# Designing a minibinder for an Aeromicrobium HIRAN domain-containing protein

The target, a HIRAN domain-containing protein from unclassified Aeromicrobium: MGFFGGLFKQAPPKEASFAPVHGEQMFVGESHYQSELVELLKSRGHVSKSMAECRVPINEPFTARLVPEPRNPHDANAVAVVVENHTVAYLSRANAKEYRKSFGTREGQVAVSLWVKPRGKGIVSVWPQE

The starting binder: SKEEKKEELEKELIQLIIFFIIQFIEFLKFLKRIEVKKKNGKPAFTRRTLYRFGFHLKPLKDLIEAIIEVIQELKQL

Structure prediction before any mutation:
């Protein structure tokens, strides 16, 4: 517990670390969150034109929260990937199930990279960072 | 002009190659850190380590594909 109000504030959740269950991508659904992902890259100094005309890769590190959604009507095991209060992806169903087995509804953290590949038309991917 | 386009493509190619070398060095550093466990007396990687291979190989693959595209465009000038 820290001195400055630490008695009234929970410690941040520990970084979650687990392997993909079936060799699938850990994160899915980034296509639905492209505007949020672009805004995150803009907050780090990138501009829309350079993302669209990316001639060398963009690789921008962030800390993501892993946020279980037990009331999600499509999947009670859903785990959202949240960067700076923006949902940007979900864990794949297999990885979400393994996360919920290990952590229940507790939040976790994971280091991620927002990746724009060269000549990739500005599409942003979310990757776990080591 | 063709000369301007050629200069742009050559500059892009050099940048992509430099970035590939940087990423390849990161991959070599990863290889030095790999913990190898034995399973049935044979070397085996953990599931996390196999996923980390994919993480390090992805940017290398993307860079190789881009380098090939630039080379093809240069050949067509």
């Amino acid at each position: 517990m820290g001195f400055f109000g630490g008695l009234f504030k929970q410690a941040p959740p520990k970084e979650a670390s687990f392997a993909p269950v079936h060799g699938e991508q850990m994160f899915v659904g980034e296509s639905h969150y492209q505007s949020e992902l672009v805004e995150l890259l803009k907050s780090r100094g990138h501009v829309s034109k350079s993302m669209a005309e990316c001639r060398v890769p963009i690789n921008e590190p962030f800390t993501a929260r892993l946020v279980p959604e037990p009331r999600n009507p499509h999947d009670a095991n859903a785990v959202a990937v949240v960067v700076e209060n923006h949902t940007v992806a979900y864990l794949s169903r297999a990885n979400a199930k393994e996360y919920r087995k290990s952590f229940g509804t507790r939040e976790g953290q994971v280091a991620v990279s927002l990746w724009v590949k060269p000549r990739g038309k500005g599409i942003v991917s979310v990757w776990p960072q080591e | 002009s063709k000369e301007e386009k050629k200069e742009e493509l050559e500059k892009e190619l050099i940048q992509l190659i430099i970035f590939f070398i940087i990423q390849f060095i990161e991959f070599l550093k990863f290889l030095k850190r790999i913990e190898v466990k034995k399973k049935n007396g044979k070397p085996a990687f953990t599931r996390r380590t196999l996923y980390r291979f994919g993480f390090h190989l992805k940017p290398l693959k993307d860079l190789i594909e881009a380098i090939i595209e630039v080379i093809q465009e240069l050949k067509q000038l």

All structures here, and all verdicts on whether binding rises, falls or holds, are computed rather than measured.

## Helix 2, from the target's Pro57 to Arg119

Is predicted binding diminished in the K42E+L63I mutant?

Result: No, it is undiminished, and the starting design remains the running best. Binder position 42, in a loop, has no lasting target contact with either charge. On helix 2, Ile63 rests against target Pro57 as leucine did, one hydrophobic side chain replacing another.

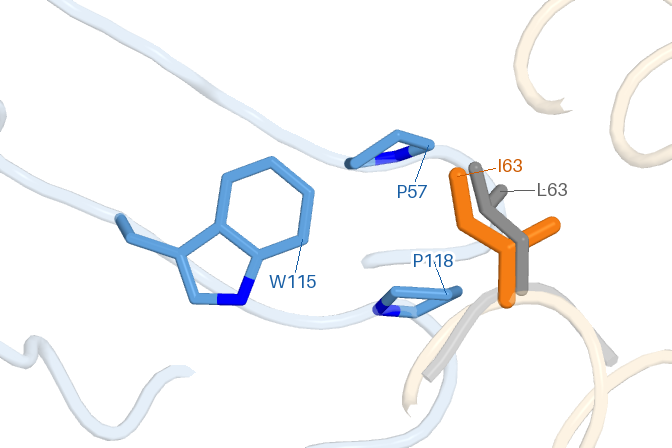
L63I near target Pro57, Trp115 and Pro118, with the old side chain gray, the new one orange and target residues blue. Each close-up shows one of several predicted models, with close polar atoms joined by dashes; the text goes by what most predictions agree on, which may be fewer bonds.

Does P59K+L63I make the modelled binder stickier?

Result: Yes, far stickier, and it becomes the running best. Lys59 lies against target Trp115 as proline did, and Ile63 keeps target Pro57. Binder Arg48 and Tyr51 gain target Glu24, while contacts with target Ala19, Pro20 and Pro128 drop away. Removing a mid-helix proline may steady helix 2, and lysine's long chain suits an aromatic surface, though the two swaps may act together.

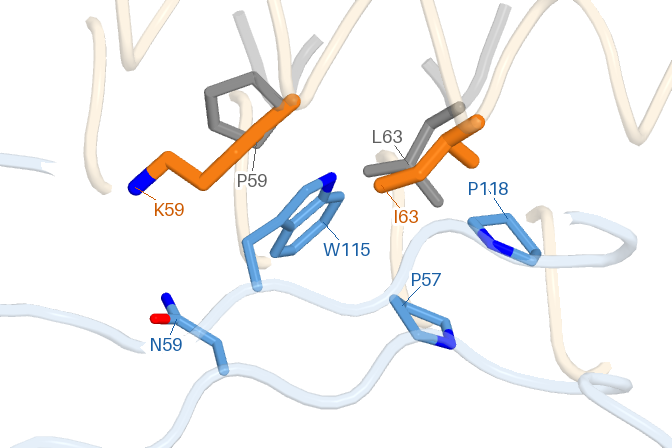
P59K and L63I beside target Pro57, Asn59, Trp115 and Pro118.

Should I prioritize A66L+E69D when choosing binders to make?

Result: No, deprioritize it; predicted binding falls sharply. On helix 2, Leu66 adds target Pro57 to alanine's contacts with Pro118 and Arg119. The shorter Asp69 leaves target Arg119 for a salt bridge with Lys121, and binder Leu16 loses target Pro118. Crowding at 66 or lost reach at 69 could be responsible.

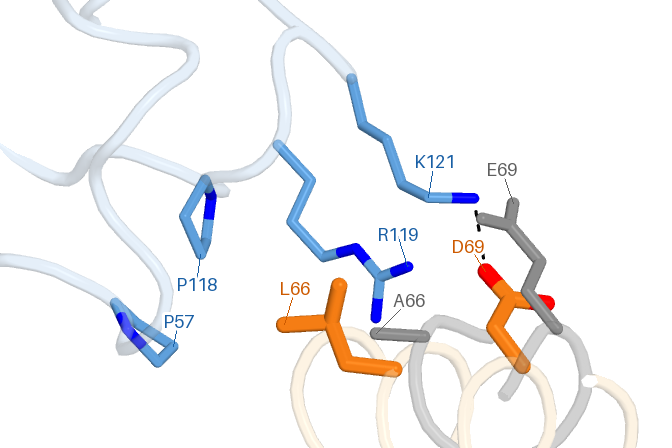
A66L and E69D with target Pro57, Pro118, Arg119 and Lys121.

Can you tell me whether I64T+E69Q damages the modelled interface?

Result: It likely benefits binding instead, and becomes the running best. Binder position 64 makes no persistent target contact before or after. Gln69 stays against target Arg119 but gives up glutamate's salt bridge, so that charge pair seems dispensable. The contacts do not explain the gain.

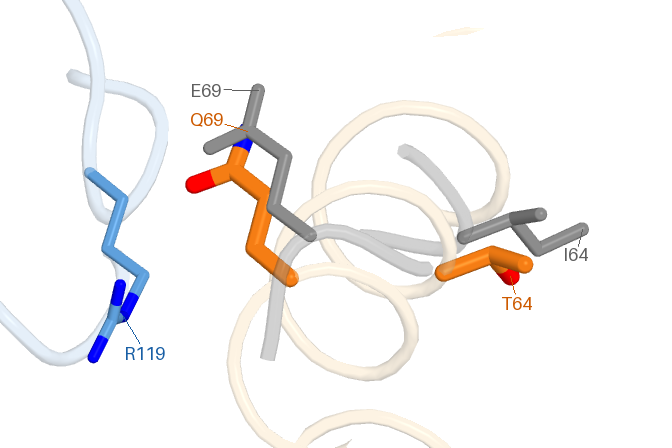
I64T and E69Q with target Arg119.

## Around the target's Trp115 and Trp127

Might the R52L+F55I mutant be expected to bind more poorly?

Result: No; it should bind better, and it becomes the running best. On helix 2, Leu52 trades arginine's hydrogen bonds to the target backbone at Gln129 and Glu130 for packing along Pro128 to Glu130. Ile55 keeps only Trp127, where phenylalanine also covered target Ser113 and Trp115. Binder Lys59 now hydrogen-bonds to target Asn59 and Ser113, perhaps using the vacated space, and binder Tyr51 to the backbone of target Met26.

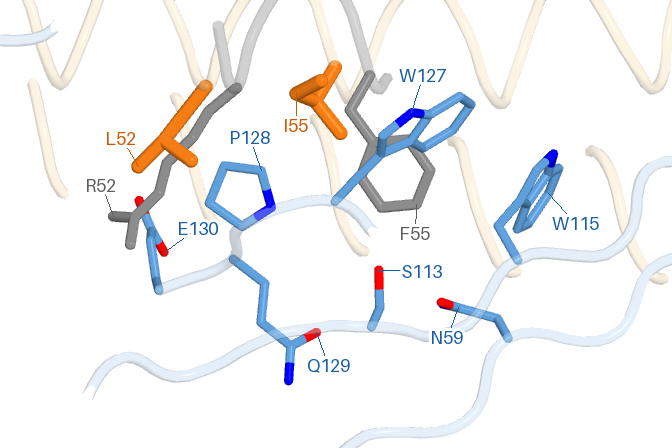
R52L and F55I near target Ser113, Trp115, Trp127 and Pro128 to Glu130.

Would R33L+I55L be a step backward in the predictions?

Result: No, more like standing still, so the running best is unchanged. On helix 1, Leu33 only grazes target Glu130, where arginine formed a salt bridge. Binder Leu55 keeps target Trp127 and adds Pro128. The bridge appears optional, and either aliphatic side chain seems to suit the tryptophan.

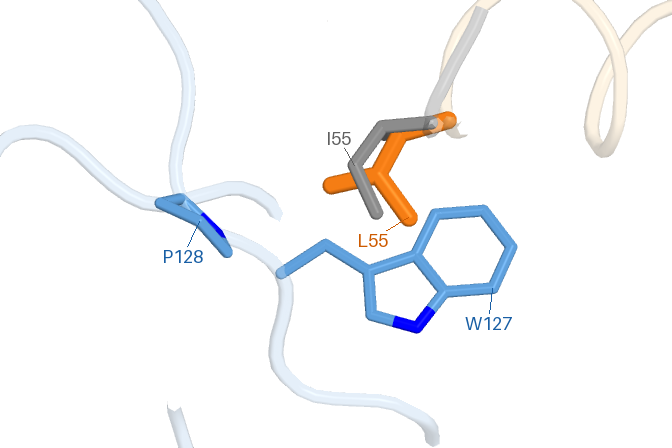
I55L against target Trp127 and Pro128.

Is computed binding diminished in the Q23K+K59R mutant?

Result: Yes, diminished. On helix 1, position 23 shifts from target Trp115 to Asn59. Binder Arg59 keeps both target tryptophans and the hydrogen bond to Ser113, but loses the one to Asn59, and binder Asp62 stops packing against Trp115. Arginine's broader tip may fit poorly, or the neighboring positive charges may repel.

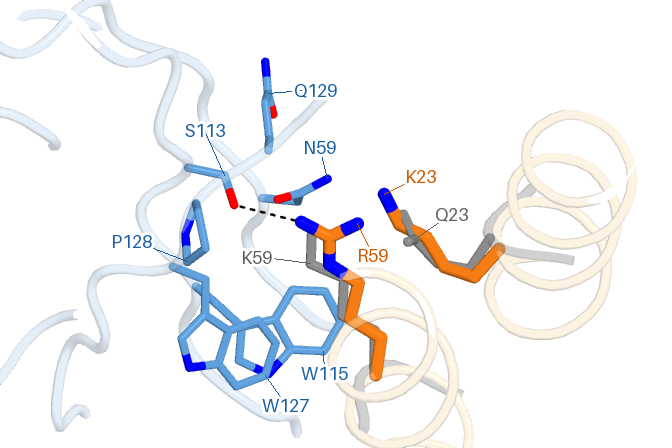
Q23K and K59R around target Asn59, Ser113, Trp115 and Trp127.

Does E12K+K59Q make the modelled binder stickier?

Result: No, far less sticky, and the mutant cannot be placed reliably on the target. Glu12, on helix 1, formed salt bridges with target Arg55 and Arg119, which would plausibly repel lysine. Glutamine at binder position 59 lacks lysine's charge and some of its reach. Either swap could be the cause.

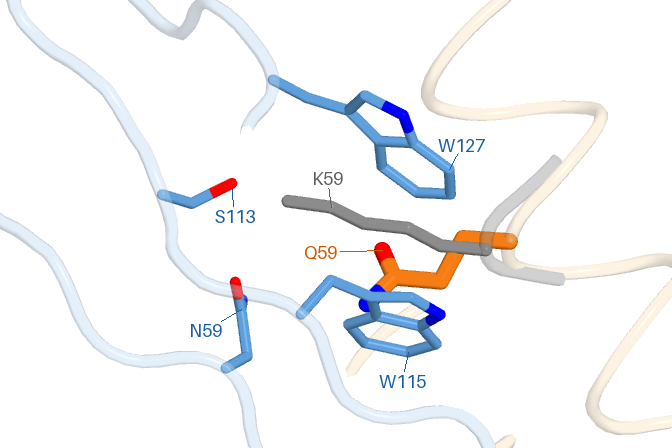
K59Q laid onto the earlier design's pose, near target Asn59, Ser113, Trp115 and Trp127.

## The target's loop around Pro20

Should I prioritize R47Y+I55E?

Result: No, deprioritize it; predicted binding falls. On helix 2, Tyr47 contacts target His22, where arginine touched Ala19. Binder Glu55 still meets target Trp127, but a carboxylate is probably a poorer partner for that ring than isoleucine or leucine. The two effects cannot be separated.

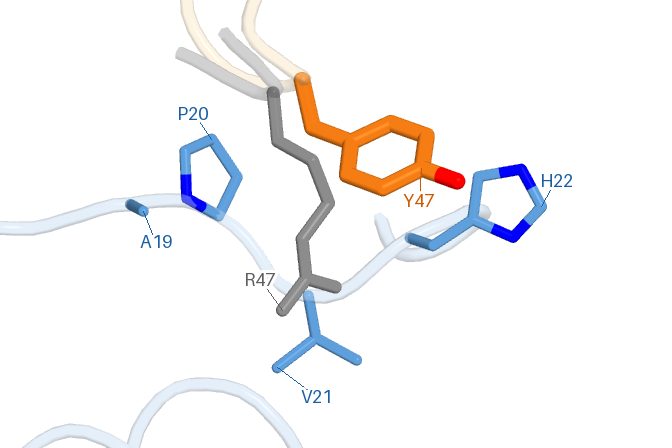
R47Y beside target Ala19, Pro20, Val21 and His22.

Can you tell me whether R47K+Y51M harms the predicted interface?

Result: Binding likely holds, and the running best stays. Binder Lys47 keeps arginine's contact with target Ala19. Met51 covers target Pro20, Met26 and Pro128 as tyrosine did, without the backbone hydrogen bond, suggesting that the bond is expendable.

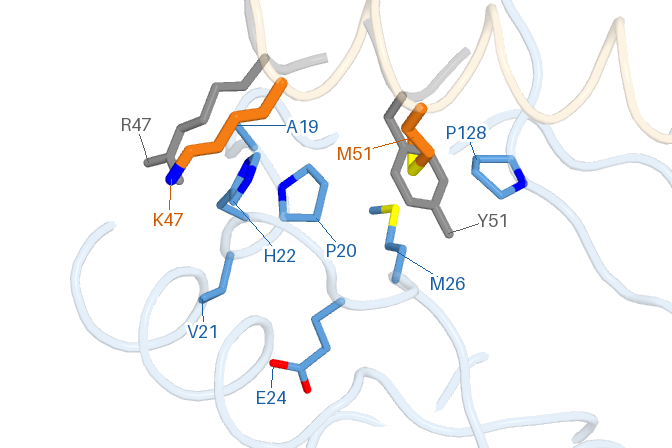
R47K and Y51M near target Ala19, Pro20, Met26 and Pro128.

## Helix 1 and the flanks of the interface

Might the L9Y+F19Y mutant be expected to bind more poorly?

Result: No; binding should be similar, and neither swap is kept. Both lie on helix 1. Position 9 only brushes target Arg119 with either side chain, while Tyr19 preserves phenylalanine's ring and its packing against target Val56 and Pro57.

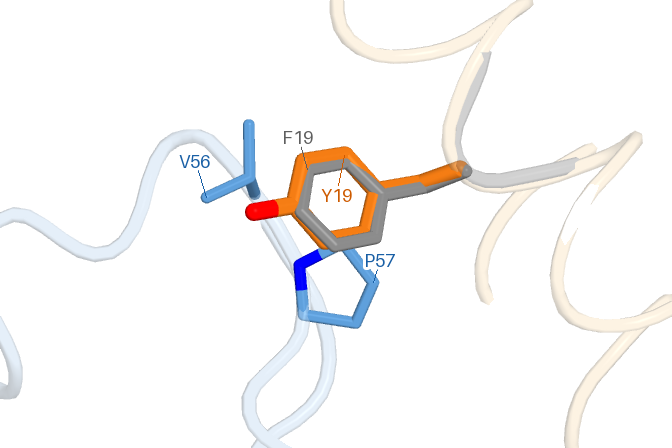
F19Y against target Val56 and Pro57.

Would F19Y+R33E be a step backward in the predictions?

Result: No, it is level with the running best, which stays. Binder Tyr19 again keeps target Val56 and Pro57. Glu33 replaces the salt bridge to target Glu130 with a nearby like charge, further evidence that this pairing matters little.

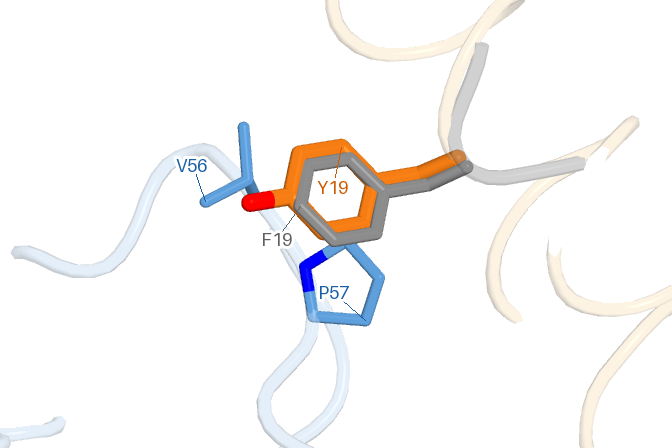
F19Y with target Val56 and Pro57.

Is predicted binding diminished in the R48M+Y51E mutant?

Result: No, it is undiminished, though the swaps are not carried forward. On helix 2, Met48 loses arginine's hydrogen bond to the backbone of target Gln129, keeps Pro20 and adds Met26. Glu51 merely skims the patch tyrosine covered. Methionine may make up for that lost packing.

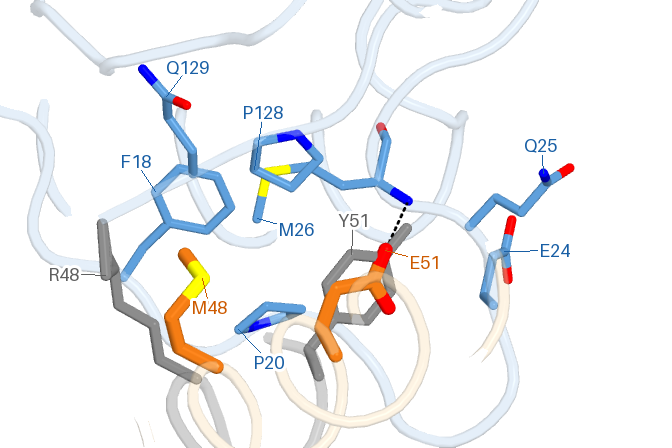
R48M and Y51E near target Pro20, Glu24, Gln25, Met26, Pro128 and Gln129.

Does F19L+R33K make the modelled binder stickier?

Result: No, much less sticky. Binder Leu19 keeps target Pro57 but loses Val56, while Lys33 preserves the salt bridge to target Glu130. Such modest contact changes do not explain so large a drop.

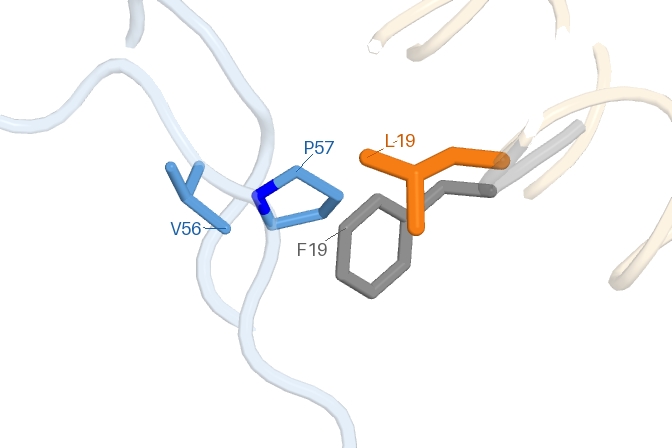
F19L beside target Val56 and Pro57.

Should I prioritize E12M+K59E?

Result: No, deprioritize it; predicted binding falls steeply, and no trustworthy bound arrangement emerges. Binder Met12 cannot form salt bridges with target Arg55 and Arg119, and Glu59 reverses the charge lying against target Trp115 and Trp127. As with E12K+K59Q, both positions change, so their shares are unknown.

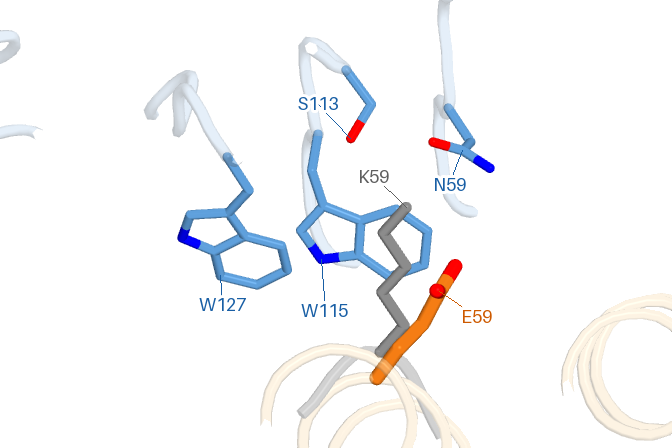
K59E laid onto the earlier design's pose, near target Asn59, Ser113, Trp115 and Trp127.

Can you tell me whether F19A+R48F damages the modelled interface?

Result: Binding likely holds, leaving the running best in place. Binder Ala19 retains only target Pro57, and binder Gln15 also loses target Val56. Phe48 gives up arginine's backbone hydrogen bond but spreads over target Ala16, Pro20, Met26 and Pro128, which may compensate. Evidently a design can hold up without a ring at 19.

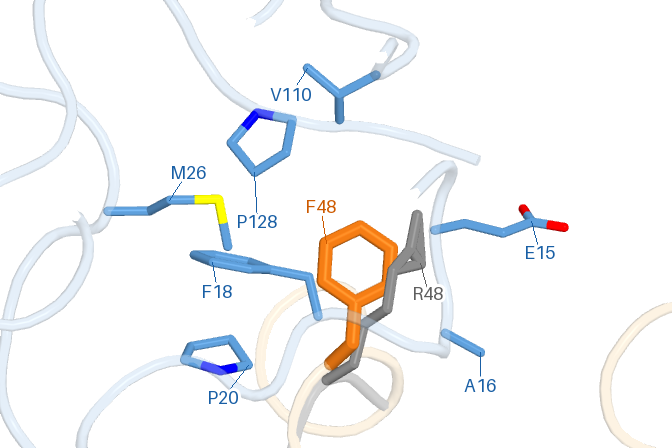
R48F near target Ala16, Pro20, Met26 and Pro128.

## Around the target's Pro118 and Arg119

Might the E12T+Q69Y mutant be expected to bind more poorly?

Result: Yes, poorer binding is expected. Binder Thr12 still touches target Arg55 but loses both of glutamate's salt bridges. Tyr69 lies against target Arg119 as glutamine did, while binder Glu73 loses its bridge to that arginine. Leaving these positive charges unpaired is a plausible cause.

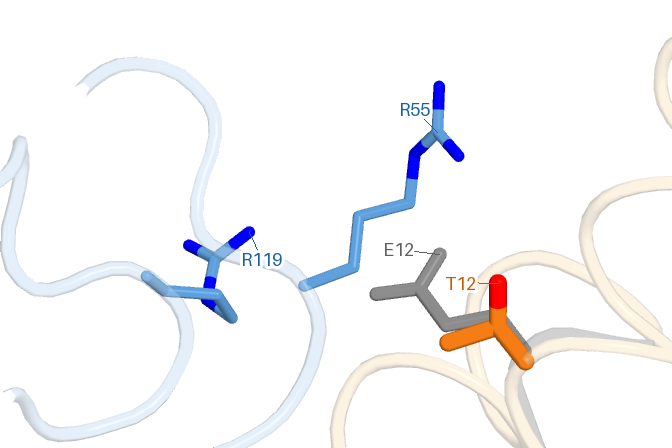
E12T with target Arg55 and Arg119.

Would I63E+A66P be a step backward in the predictions?

Result: Yes, modelled binding worsens. Binder Glu63 still contacts target Pro57 and Trp115, and Pro66 still contacts target Pro118 and Arg119. Binder Glu65 gains a salt bridge to target Lys117, while Gln69 loses Arg119. A charge against a nonpolar patch and a proline inside helix 2 could each be costly.

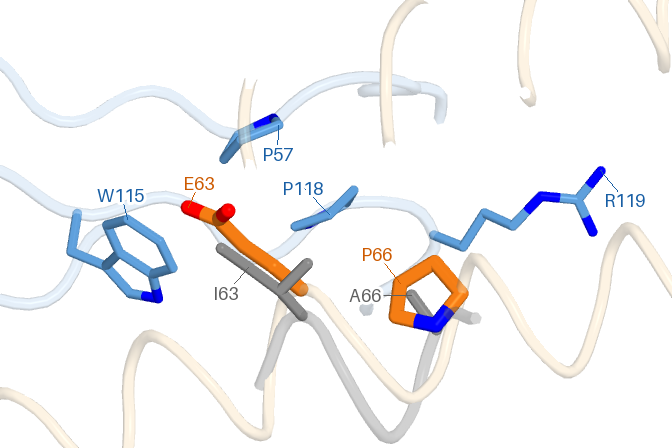
I63E and A66P with target Pro57, Trp115, Pro118 and Arg119.

## What the target wants

The overall best design carries R52L+F55I+P59K+L63I+I64T+E69Q. It is predicted to bind far better than the starting binder, with a confidently modelled interface.

Its sequence: SKEEKKEELEKELIQLIIFFIIQFIEFLKFLKRIEVKKKNGKPAFTRRTLYLFGIHLKKLKDITEAIIQVIQELKQL

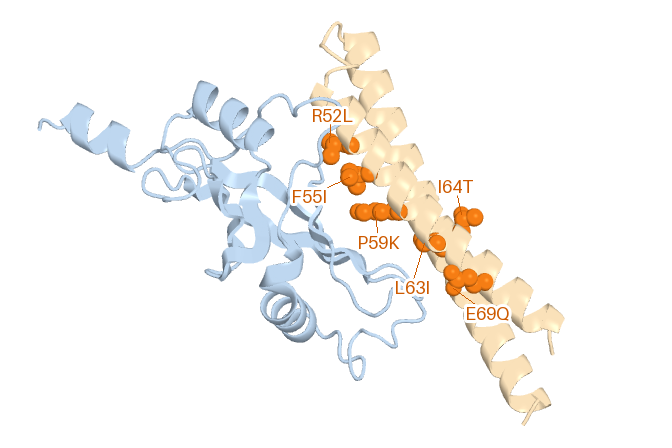
The whole final complex, with the target pale blue, the binder pale orange and side chains that differ from the start as orange spheres.

Because swaps come in pairs, single-position preferences are inferences. The predictions favor an unbroken helix 2 lying across target Pro57, Trp115 and Trp127. Binder position 59 does best as lysine, which covers both tryptophans and hydrogen-bonds to target Asn59 and Ser113. Around it, they favor isoleucine or leucine at 55 and 63, leucine at 52 against target Pro128 to Glu130, and a small alanine at 66 beside target Pro118.

At the target's Arg55 and Arg119, the predictions favor keeping binder Glu12 and Glu73 as charge partners, with neutral glutamine at 69. Phenylalanine or tyrosine at binder position 19 suits target Val56 and Pro57, although alanine is tolerated alongside Phe48. Binder positions 48 and 51 accept varied side chains, in each case with one of them packing on target Pro20 and Met26, and the salt bridge from binder position 33 seems optional.

The predictions disfavor mutants that replace binder Glu12 or Lys59, put glutamate at 55 or 63, place leucine or proline at 66, or combine F19L with R33K.